User: The target is a T9SS type A sorting domain-containing protein from an unclassified Aureispira, possibly just one domain of it.

Target sequence: MKFESVDAELVRPYEIRVTWSTALEMNNNYFEIQHSETGVYWETIGVVESNGSADVIQNYQFIDKRPLVGYNHYRIKQVGFNKDHSYSESVVVSTERDKEAFVVAPNPVYENQTLVLMNIEGIEHIEVINRYGKHARQWHEPRKRIPMDFGTGIFSLRVKTDRGWLTKRIVVH

Starting minibinder, 83 residues: SENFDELSDDLIDGLDEIMKEMNKQNFDYPANPSPEDKAKLDEIFEEVGEKYPSIRERFSDPKELVKYVKENFPEFYRLFFRD

Modelled complex:
């Protein structure tokens, strides 16, 4: 199996479409869509099953509905039936210009203190995800003050707006 | 350590409005500001301070605002101010 193309593009203010194409899909079981803030540390955000032993070019897509504010790096991990794997080249897309970036403060923040959200409009839903991918807290109404009442650690603050999802990593001491 | 529980909504909204106004004007405040740069920040500070009185109450001039933002809102600082 060989990657013929990999690309990512902003299709809504806060949605990124990742696309890739392949040739000669032999021993290809599935794809992992991997994401990175920095291009160095990667995590899997989705899985797409392959078409199997196709002899023609195959096209795939994945929509990241929760991209980070700022830089988002993507690559595709191909996983074979024999557990062999390979990676595409990476691509990068920004969700906002630097000056329109969603802001949180303070970060790091102390447990039981307040985190403030700034430079953001249209908040509908807020969720806090721990490093294991589980919800630590959420709110179903707009707010710009977030109490750090869910313990210490590294979390993803995910904010749904009328233009899409925004995500920031926060550190609580 | 900063405890933002004690900050008024008016102050936070005022800081947010300053950031949005700087963005709207595509304005960066350089490390060595010209008289024109200083005047532009002064104008934003005064305009926002009329709408959000806590800005005027907390900061006697834009220099104090810049120092406070650098210390307490580093993302805001990095977006609009240069060292």
């Amino acid at each position: 199996m060989k990657f013929e193309s990999v690309d990512a593009e902003l299709v809504r203010p806060y949605e990124i479409r990742v696309t890739w194409s392949t040739a000669l899909e032999m021993n290809n079981n599935y794809f992992e869509i991997q994401h990175s803030e920095t291009g160095v540390y990667w995590e899997t955000i989705g899985v797409v099953e392959s078409n199997g032993s196709a002899d023609v070019i195959q096209n795939y897509q994945f929509i990241d509905k929760r991209p980070l504010v700022g830089y988002n790096h993507y690559r595709i991990k191909q996983v074979g039936f024999n557990k062999d794997h390979s990676y595409s080249e990476s691509v990068v897309v920004s969700t906002e210009r630097d000056k329109e970036a969603f802001v949180v403060a303070p970060n790091p923040v102390y447990e039981n203190q307040t985190l403030v959200l700034m430079n953001i409009e249209g908040i509908e839903h807020i969720e806090v995800i721990n490093r294991y991918g589980k919800h630590a807290r959420q709110w179903h109404e707009p707010r710009k003050r977030i109490p750090m009442d869910f313990g210490t650690g590294i979390f993803s603050l995910r904010v749904k707006t009328d233009r899409g999802w925004l995500t920031k990593r926060i550190v609580v001491h | 350590s900063e405890n933002f529980d004690e900050l008024s909504d008016d102050l936070i909204d005022g800081l947010d409005e300053i950031m949005k106004e700087m963005n709207k004007q595509n304005f960066d405040y350089p490390a060595n500001p010209s008289p024109e740069d200083k005047a532009k920040l002064d104008e934003i500070f005064e305009e926002v301070g009329e709408k959000y009185p806590s800005i005027r109450e907390r900061f006697s001039d834009p220099k104090e605002l810049v120092k406070y933002v650098k210390e307490n809102f580093p993302e805001f600082y990095r977006l609009f101010f240069r060292d």

Where do they meet?

Model: The binder's opening loop, first helix and last helix lie against target strands carrying Val103, Ala105, Val116 and Met118, with charged residues around them. All structures and outcomes here are computed, so every verdict reflects a prediction rather than an experiment. Each mutant is compared with the incumbent, the best design so far.

User: What does p.Asn3Gln + p.Asn23Asp + p.Glu75Phe do?

Model: Binder Asn3 grazes target Gln113 and Asn23 rests on Lys99, while Glu75 contacts Val103, Lys168 and the Val104 backbone. The mutant scores far below the starting design, with no reliable pose. Phenylalanine cannot supply Glu75's salt bridge or hydrogen bond, which may contribute.

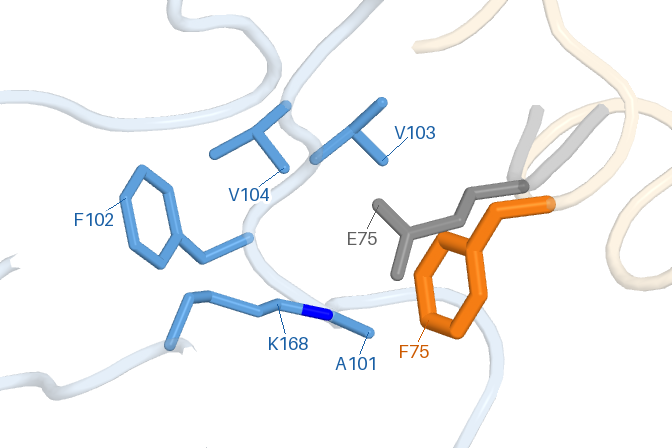
Binder p.Glu75Phe near target Val103 and Lys168, with the old side chain gray, the new orange and target residues blue. Throughout, dashed lines are the polar contacts of just the one model drawn; the text follows the consensus of the predictions, so the two can differ.

User: And p.Asn3Tyr + p.Phe76Leu + p.Leu79Phe?

Model: Binder Asn3 and Phe76 brush target Gln113 and Val103 respectively; Leu79 lies against Asp98 and Ala101. This scores below the incumbent. Its placement is uncertain, so contacts offer no explanation.

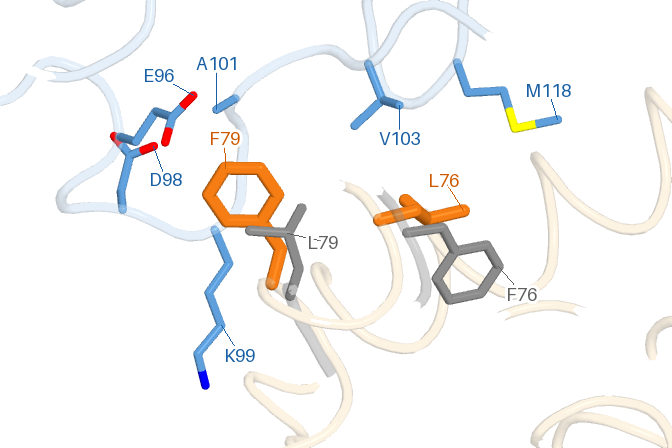
Binder p.Leu79Phe and p.Phe76Leu near target Asp98, Ala101 and Val103.

User: What about p.Leu7Glu + p.Phe73Arg + p.Glu75Ala?

Model: Binder Leu7's backbone bonds to target Arg145, Phe73 covers Ala105 and Met118, and Glu75 pairs with Lys168. The score falls far below the incumbent's, and no dependable pose emerges. Arginine brings charge to a nonpolar patch, a plausible cost.

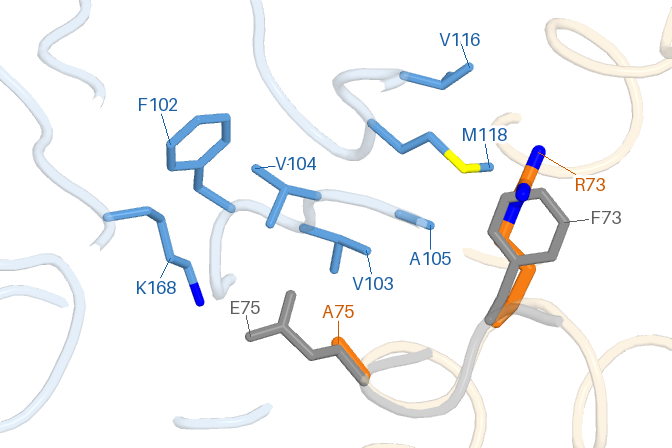
Binder p.Glu75Ala and p.Phe73Arg near target Ala105, Met118 and Lys168.

User: How does p.Leu7Thr + p.Asp16Glu + p.Phe80Asp fare?

Model: Binder Leu7 bonds to target Arg145, Asp16 contacts Met118, Asn119 and Lys144, and Phe80 leans on Lys99. It scores below the incumbent. Thr7 keeps the backbone bond and Asp80's backbone finds Asp98, but Glu16 misses the Lys144 salt bridge. The binder also shifts, taking Phe4 off target Ala105 and Met19 off Val103, perhaps outweighing its new contacts.

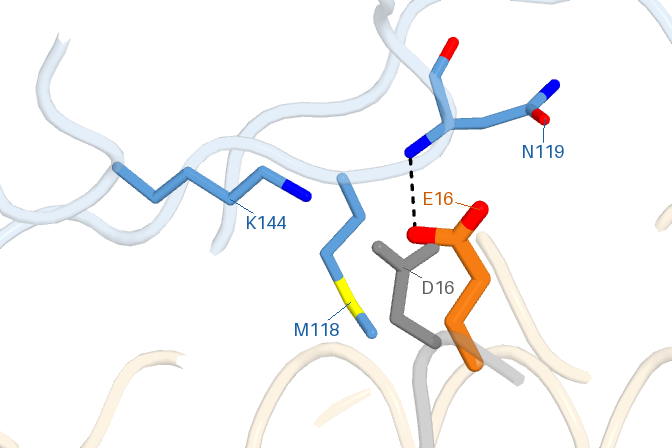
Binder p.Asp16Glu near target Met118, Asn119 and Lys144.

User: Suppose the swaps are p.Asp5Gln + p.Glu75Val + p.Leu79Asn.

Model: Binder Asp5 hydrogen-bonds to target Thr114, Glu75 pairs with Lys168, and Leu79 contacts Asp98 and Ala101. The result is far below the incumbent, without a trustworthy pose. Glutamine may be too long for the Thr114 bonds, though the other swaps could equally be responsible.

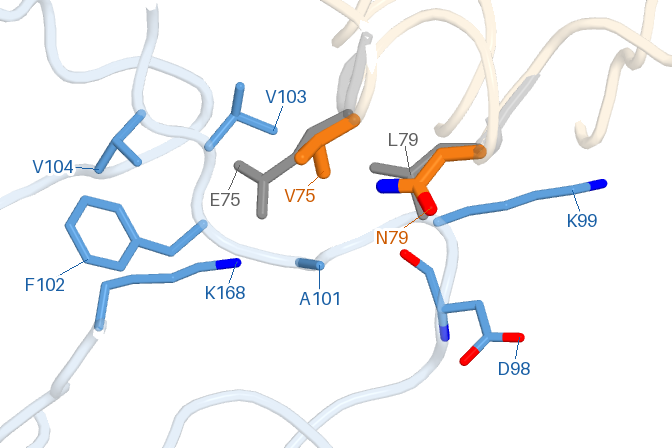
Binder p.Leu79Asn and p.Glu75Val near target Ala101, Val103 and Lys168.

User: What happens with p.Phe4Gly + p.Asp5Glu + p.Asn23Leu?

Model: Binder Phe4 nestles against target Ala105, Pro106 and Val116, Asp5 bonds to Thr114, and Asn23 meets Lys99. This mutant lands far below the incumbent and finds no clear pose. Glycine removes the ring and makes the loop more flexible, a likely liability.

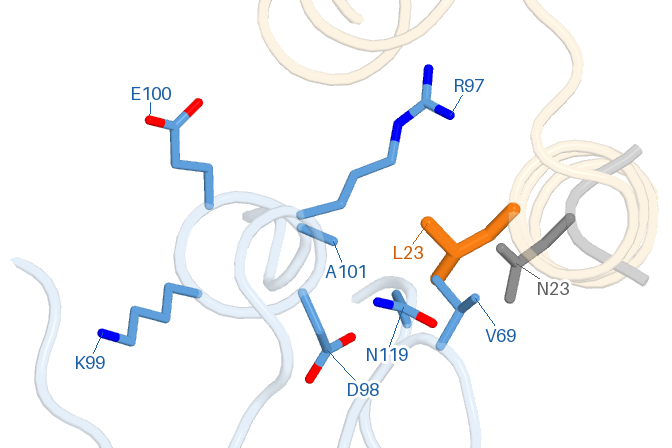
Binder p.Asn23Leu near target Lys99 and Asn119.

User: And p.Glu2Gln + p.Phe27Leu + p.Phe73Tyr?

Model: Binder Glu2 has no steady partner, Phe27 skims target Lys99, and Phe73 covers Ala105 and Met118. It scores below the incumbent. Tyr73 keeps that packing, but Gln2 and Leu27 make no lasting contact, and binder Asn26 and Asp28 both release Lys99. Changing their neighbor at 27 may unsettle that loop.

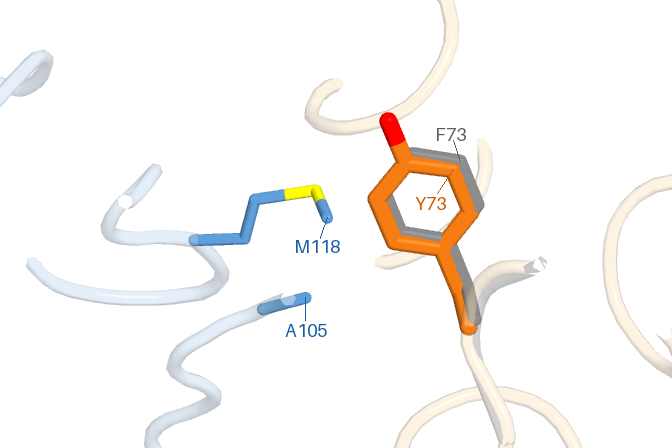
Binder p.Phe73Tyr near target Ala105 and Met118.

User: What comes of p.Leu15Ile + p.Asp16Leu + p.Asn72Leu?

Model: Binder Leu15 and Asn72 lightly touch target Met118 and Ala105 respectively; Asp16 contacts Met118, Lys144 and the Asn119 backbone. The mutant scores far below the incumbent, its pose unresolved. Leucine cannot reproduce Asp16's polar bonds, which probably matters.

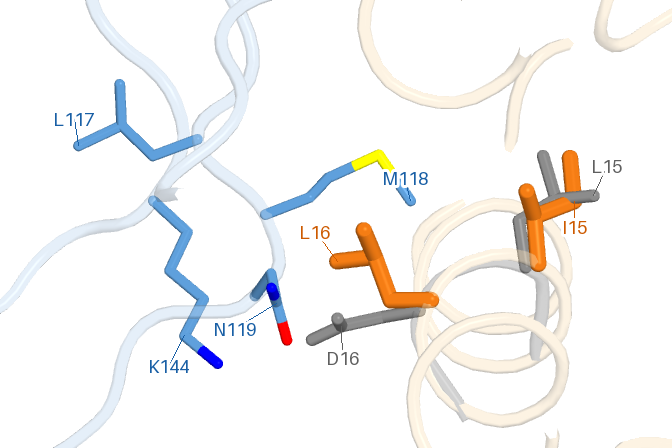
Binder p.Asp16Leu and p.Leu15Ile near target Met118, Asn119 and Lys144.

User: How about p.Asp5Thr + p.Asn26Ser + p.Leu41Ile?

Model: Binder Asp5 bonds to target Thr114, Asn26 bonds to Lys99, and Leu41 has no steady target contact. This scores above the incumbent and replaces it, so all three swaps carry forward. Thr5 retains the Thr114 bonds, Ser26 brushes Val11, Arg12 and Pro13, and Ile41 stays clear. The binder shifts, giving up Asp28 and Phe80 contacts with target Lys99 while Phe73 and Phe76 settle onto Val103. That nonpolar packing may explain the gain, but no swap is isolated.

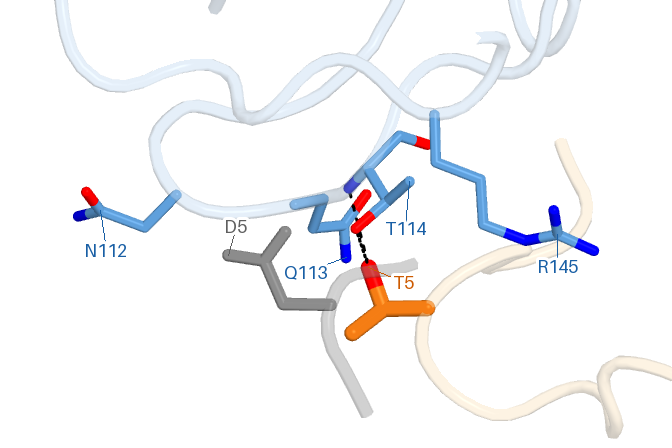
Binder p.Asp5Thr near target Gln113 and Thr114.

User: What does p.Ser1Asp + p.Asn23Ala + p.Phe73Leu do from there?

Model: Binder Ser1 grazes target Pro106, Asn23 now meets Pro13, Tyr14 and Asn119, and Phe73 spans Val103, Ala105 and Met118. The score drops far below the new incumbent's. Asp1 and Ala23 lack steady contacts, Leu73 hardly reaches its patch, and the shifted binder loses Thr5's bonds. Smaller side chains may leave the interface underfilled.

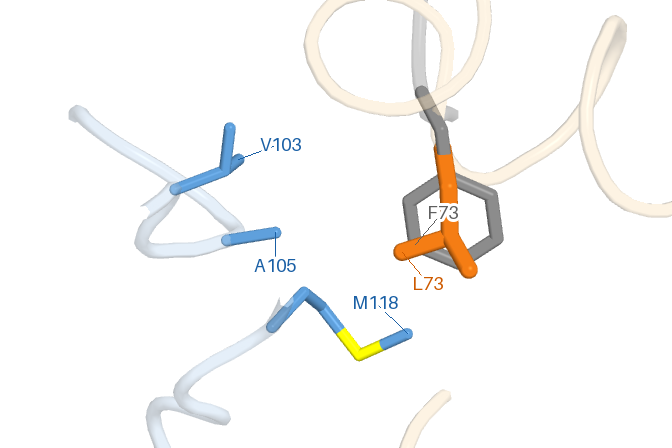
Binder p.Phe73Leu near target Val103, Ala105 and Met118.

User: And p.Glu2Ile + p.Asp9Asn + p.Phe80Arg?

Model: Binder Glu2 and Phe80 skim target Pro106 and Arg97 respectively, and Asp9 forms a salt bridge with Arg145. This comes in far below the incumbent. Ile2 and Arg80 find no steady partner, Asn9 offers only a hydrogen bond, and Thr5 lets go of target Thr114 as the pose moves. Losing the charge pair may loosen this end.

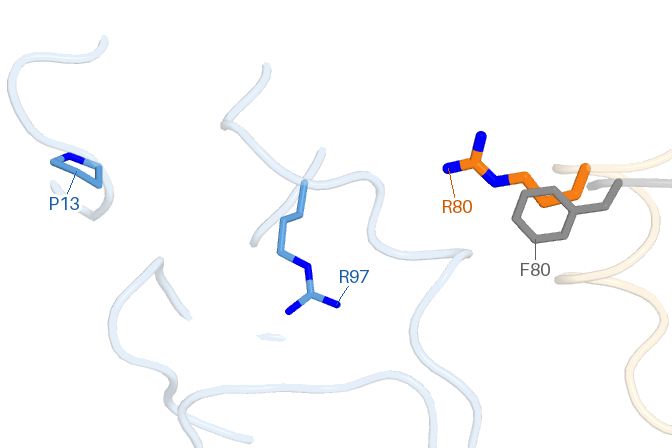
Binder p.Phe80Arg near target Pro13 and Arg97.

User: Where does p.Lys20Asn + p.Lys24Met + p.Phe73Leu land?

Model: Binder Lys20 rests on target Asn119 and pairs with Glu121, close to like-charged Lys144. Lys24 brushes Arg12, and Phe73 covers its nonpolar patch. The mutant scores far below the incumbent. In a shifted pose, Asn20 loses the salt bridge, Met24 has no steady contact, and Leu73 again makes only glancing contact. Both leucine mutants suggest that position 73 needs a broader side chain.

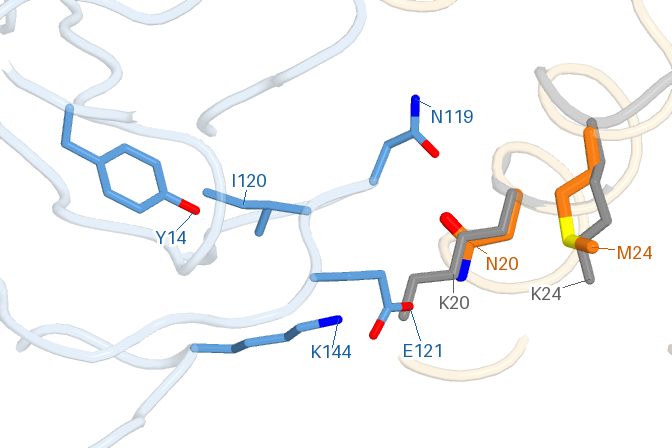
Binder p.Lys20Asn and p.Lys24Met near target Tyr14, Asn119 and Glu121.

User: What about p.Phe4Ala + p.Leu15Met + p.Glu75Tyr?

Model: Binder Phe4 sits on target Ala105, Pro106 and Val116, Leu15 grazes Met118, and Glu75 pairs with Lys168. It scores far below the incumbent, with no credible pose. As with glycine, alanine probably leaves the ring's space empty, although Tyr75 also forfeits a charge.

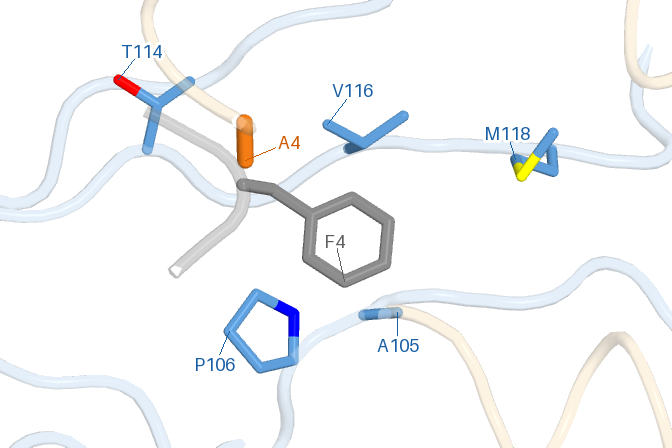
Binder p.Phe4Ala near target Ala105, Pro106 and Val116.

User: And p.Asp16Trp + p.Lys24Arg + p.Gln25Glu?

Model: Binder Asp16 contacts target Met118, Asn119 and Lys144, Lys24 brushes Arg12, and Gln25 has no regular partner. Far below the incumbent is where this scores, and its position is uncertain. Tryptophan may be too bulky for a spot where even glutamate accompanies a decline.

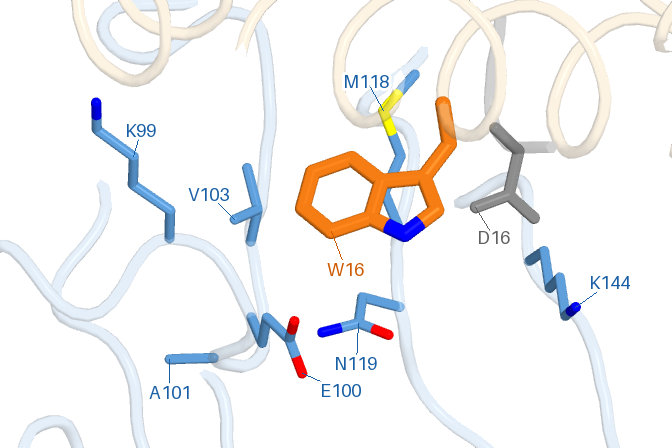
Binder p.Asp16Trp near target Met118, Asn119 and Lys144.

User: How does p.Lys20Arg + p.Phe76Leu + p.Leu79Tyr do?

Model: Binder Lys20 pairs with target Glu121, Phe76 rests on Val103, and Leu79 meets Glu100 and Ala101. The mutant falls far below the incumbent. No reliable pose shows why, and the swaps largely preserve charge and nonpolar character.

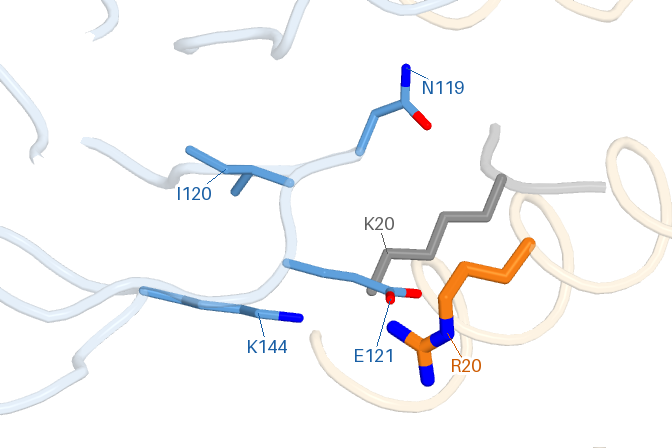
Binder p.Lys20Arg near target Asn119, Glu121 and Lys144.

User: What happens with p.Ile12Leu + p.Phe73Gly + p.Leu79Met?

Model: Binder Ile12 lies on target Val116, Phe73 on Val103, Ala105 and Met118, and Leu79 on Glu100 and Ala101. This scores far below the incumbent and yields no settled pose. Removing the Phe73 ring is the likeliest cause, given the other mutants there.

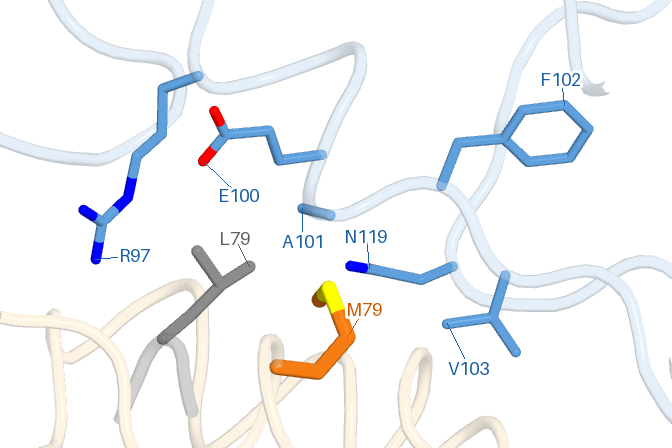
Binder p.Leu79Met near target Glu100 and Ala101.

User: And p.Met19Val + p.Asn23Leu + p.Phe76Glu?

Model: Binder Met19 contacts target Val103, Met118 and Asn119, Asn23 meets Pro13, Tyr14 and Asn119, and Phe76 rests on Val103. The mutant scores far above the incumbent and takes its place. Val19 and Glu76 both contact Val103, and Leu23 lies against Asn119. The binder shifts: Ser1 reaches target Pro108, Pro74 meets Asn107, and Asn72 bonds to Asn107 backbone to backbone. The Asp16 and Glu75 salt bridges disappear, as does Lys20's unfavorable approach to target Lys144.

Smaller residues at 19 and 76 may permit this seating, but the credit is shared. Leu23 also appears in the much poorer mutant containing Gly4, so it guarantees nothing alone.

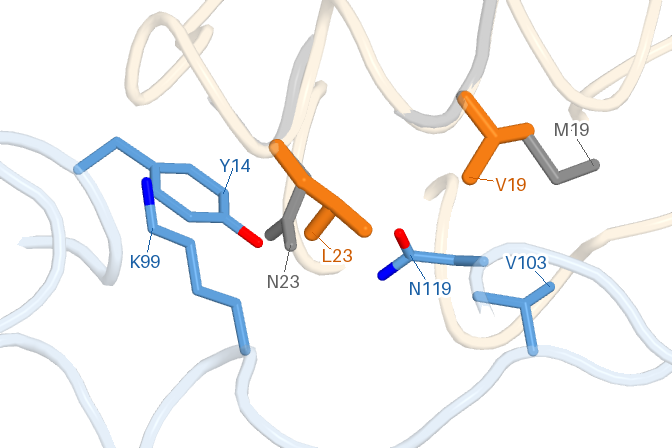
Binder p.Asn23Leu and p.Met19Val near target Tyr14, Val103 and Asn119.

User: Which design is best overall?

Model: That one, which scores far above the start and has a confidently predicted interface. It carries p.Asp5Thr + p.Met19Val + p.Asn23Leu + p.Asn26Ser + p.Leu41Ile + p.Phe76Glu.

Final sequence: SENFTELSDDLIDGLDEIVKEMLKQSFDYPANPSPEDKAKIDEIFEEVGEKYPSIRERFSDPKELVKYVKENFPEEYRLFFRD

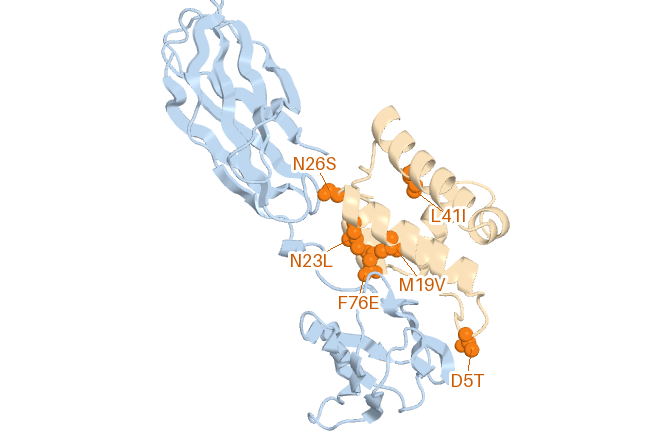
The final complex, with the target pale blue, the binder pale orange and side chains that differ from the start as orange spheres.

User: So what does this target want from a binder?

Model: The predictions favor nonpolar cover for target Val103, Ala105, Val116 and Met118: phenylalanines at binder positions 4 and 73, supported by Ile12 and Val19. Around these, they favor binder Thr5 bonding to target Thr114, Asp9 pairing with Arg145, Asp16 reaching the Asn119 backbone, and Lys20 pairing with Glu121. The best pose adds Leu23 against target Asn119, Glu76 beside Val103, and backbone bonds to Asn107 and Pro108, while needing no Lys99 contact.

They disfavor shrinking either phenylalanine, putting charge at 73, enlarging Asp16, or neutralizing Asp9 or Lys20. Every replacement of Glu75 or Leu79 also accompanies a lower score, although Glu75's salt bridge proves dispensable. Because swaps always come in groups, these preferences are inferences, best supported for the rings at 4 and 73.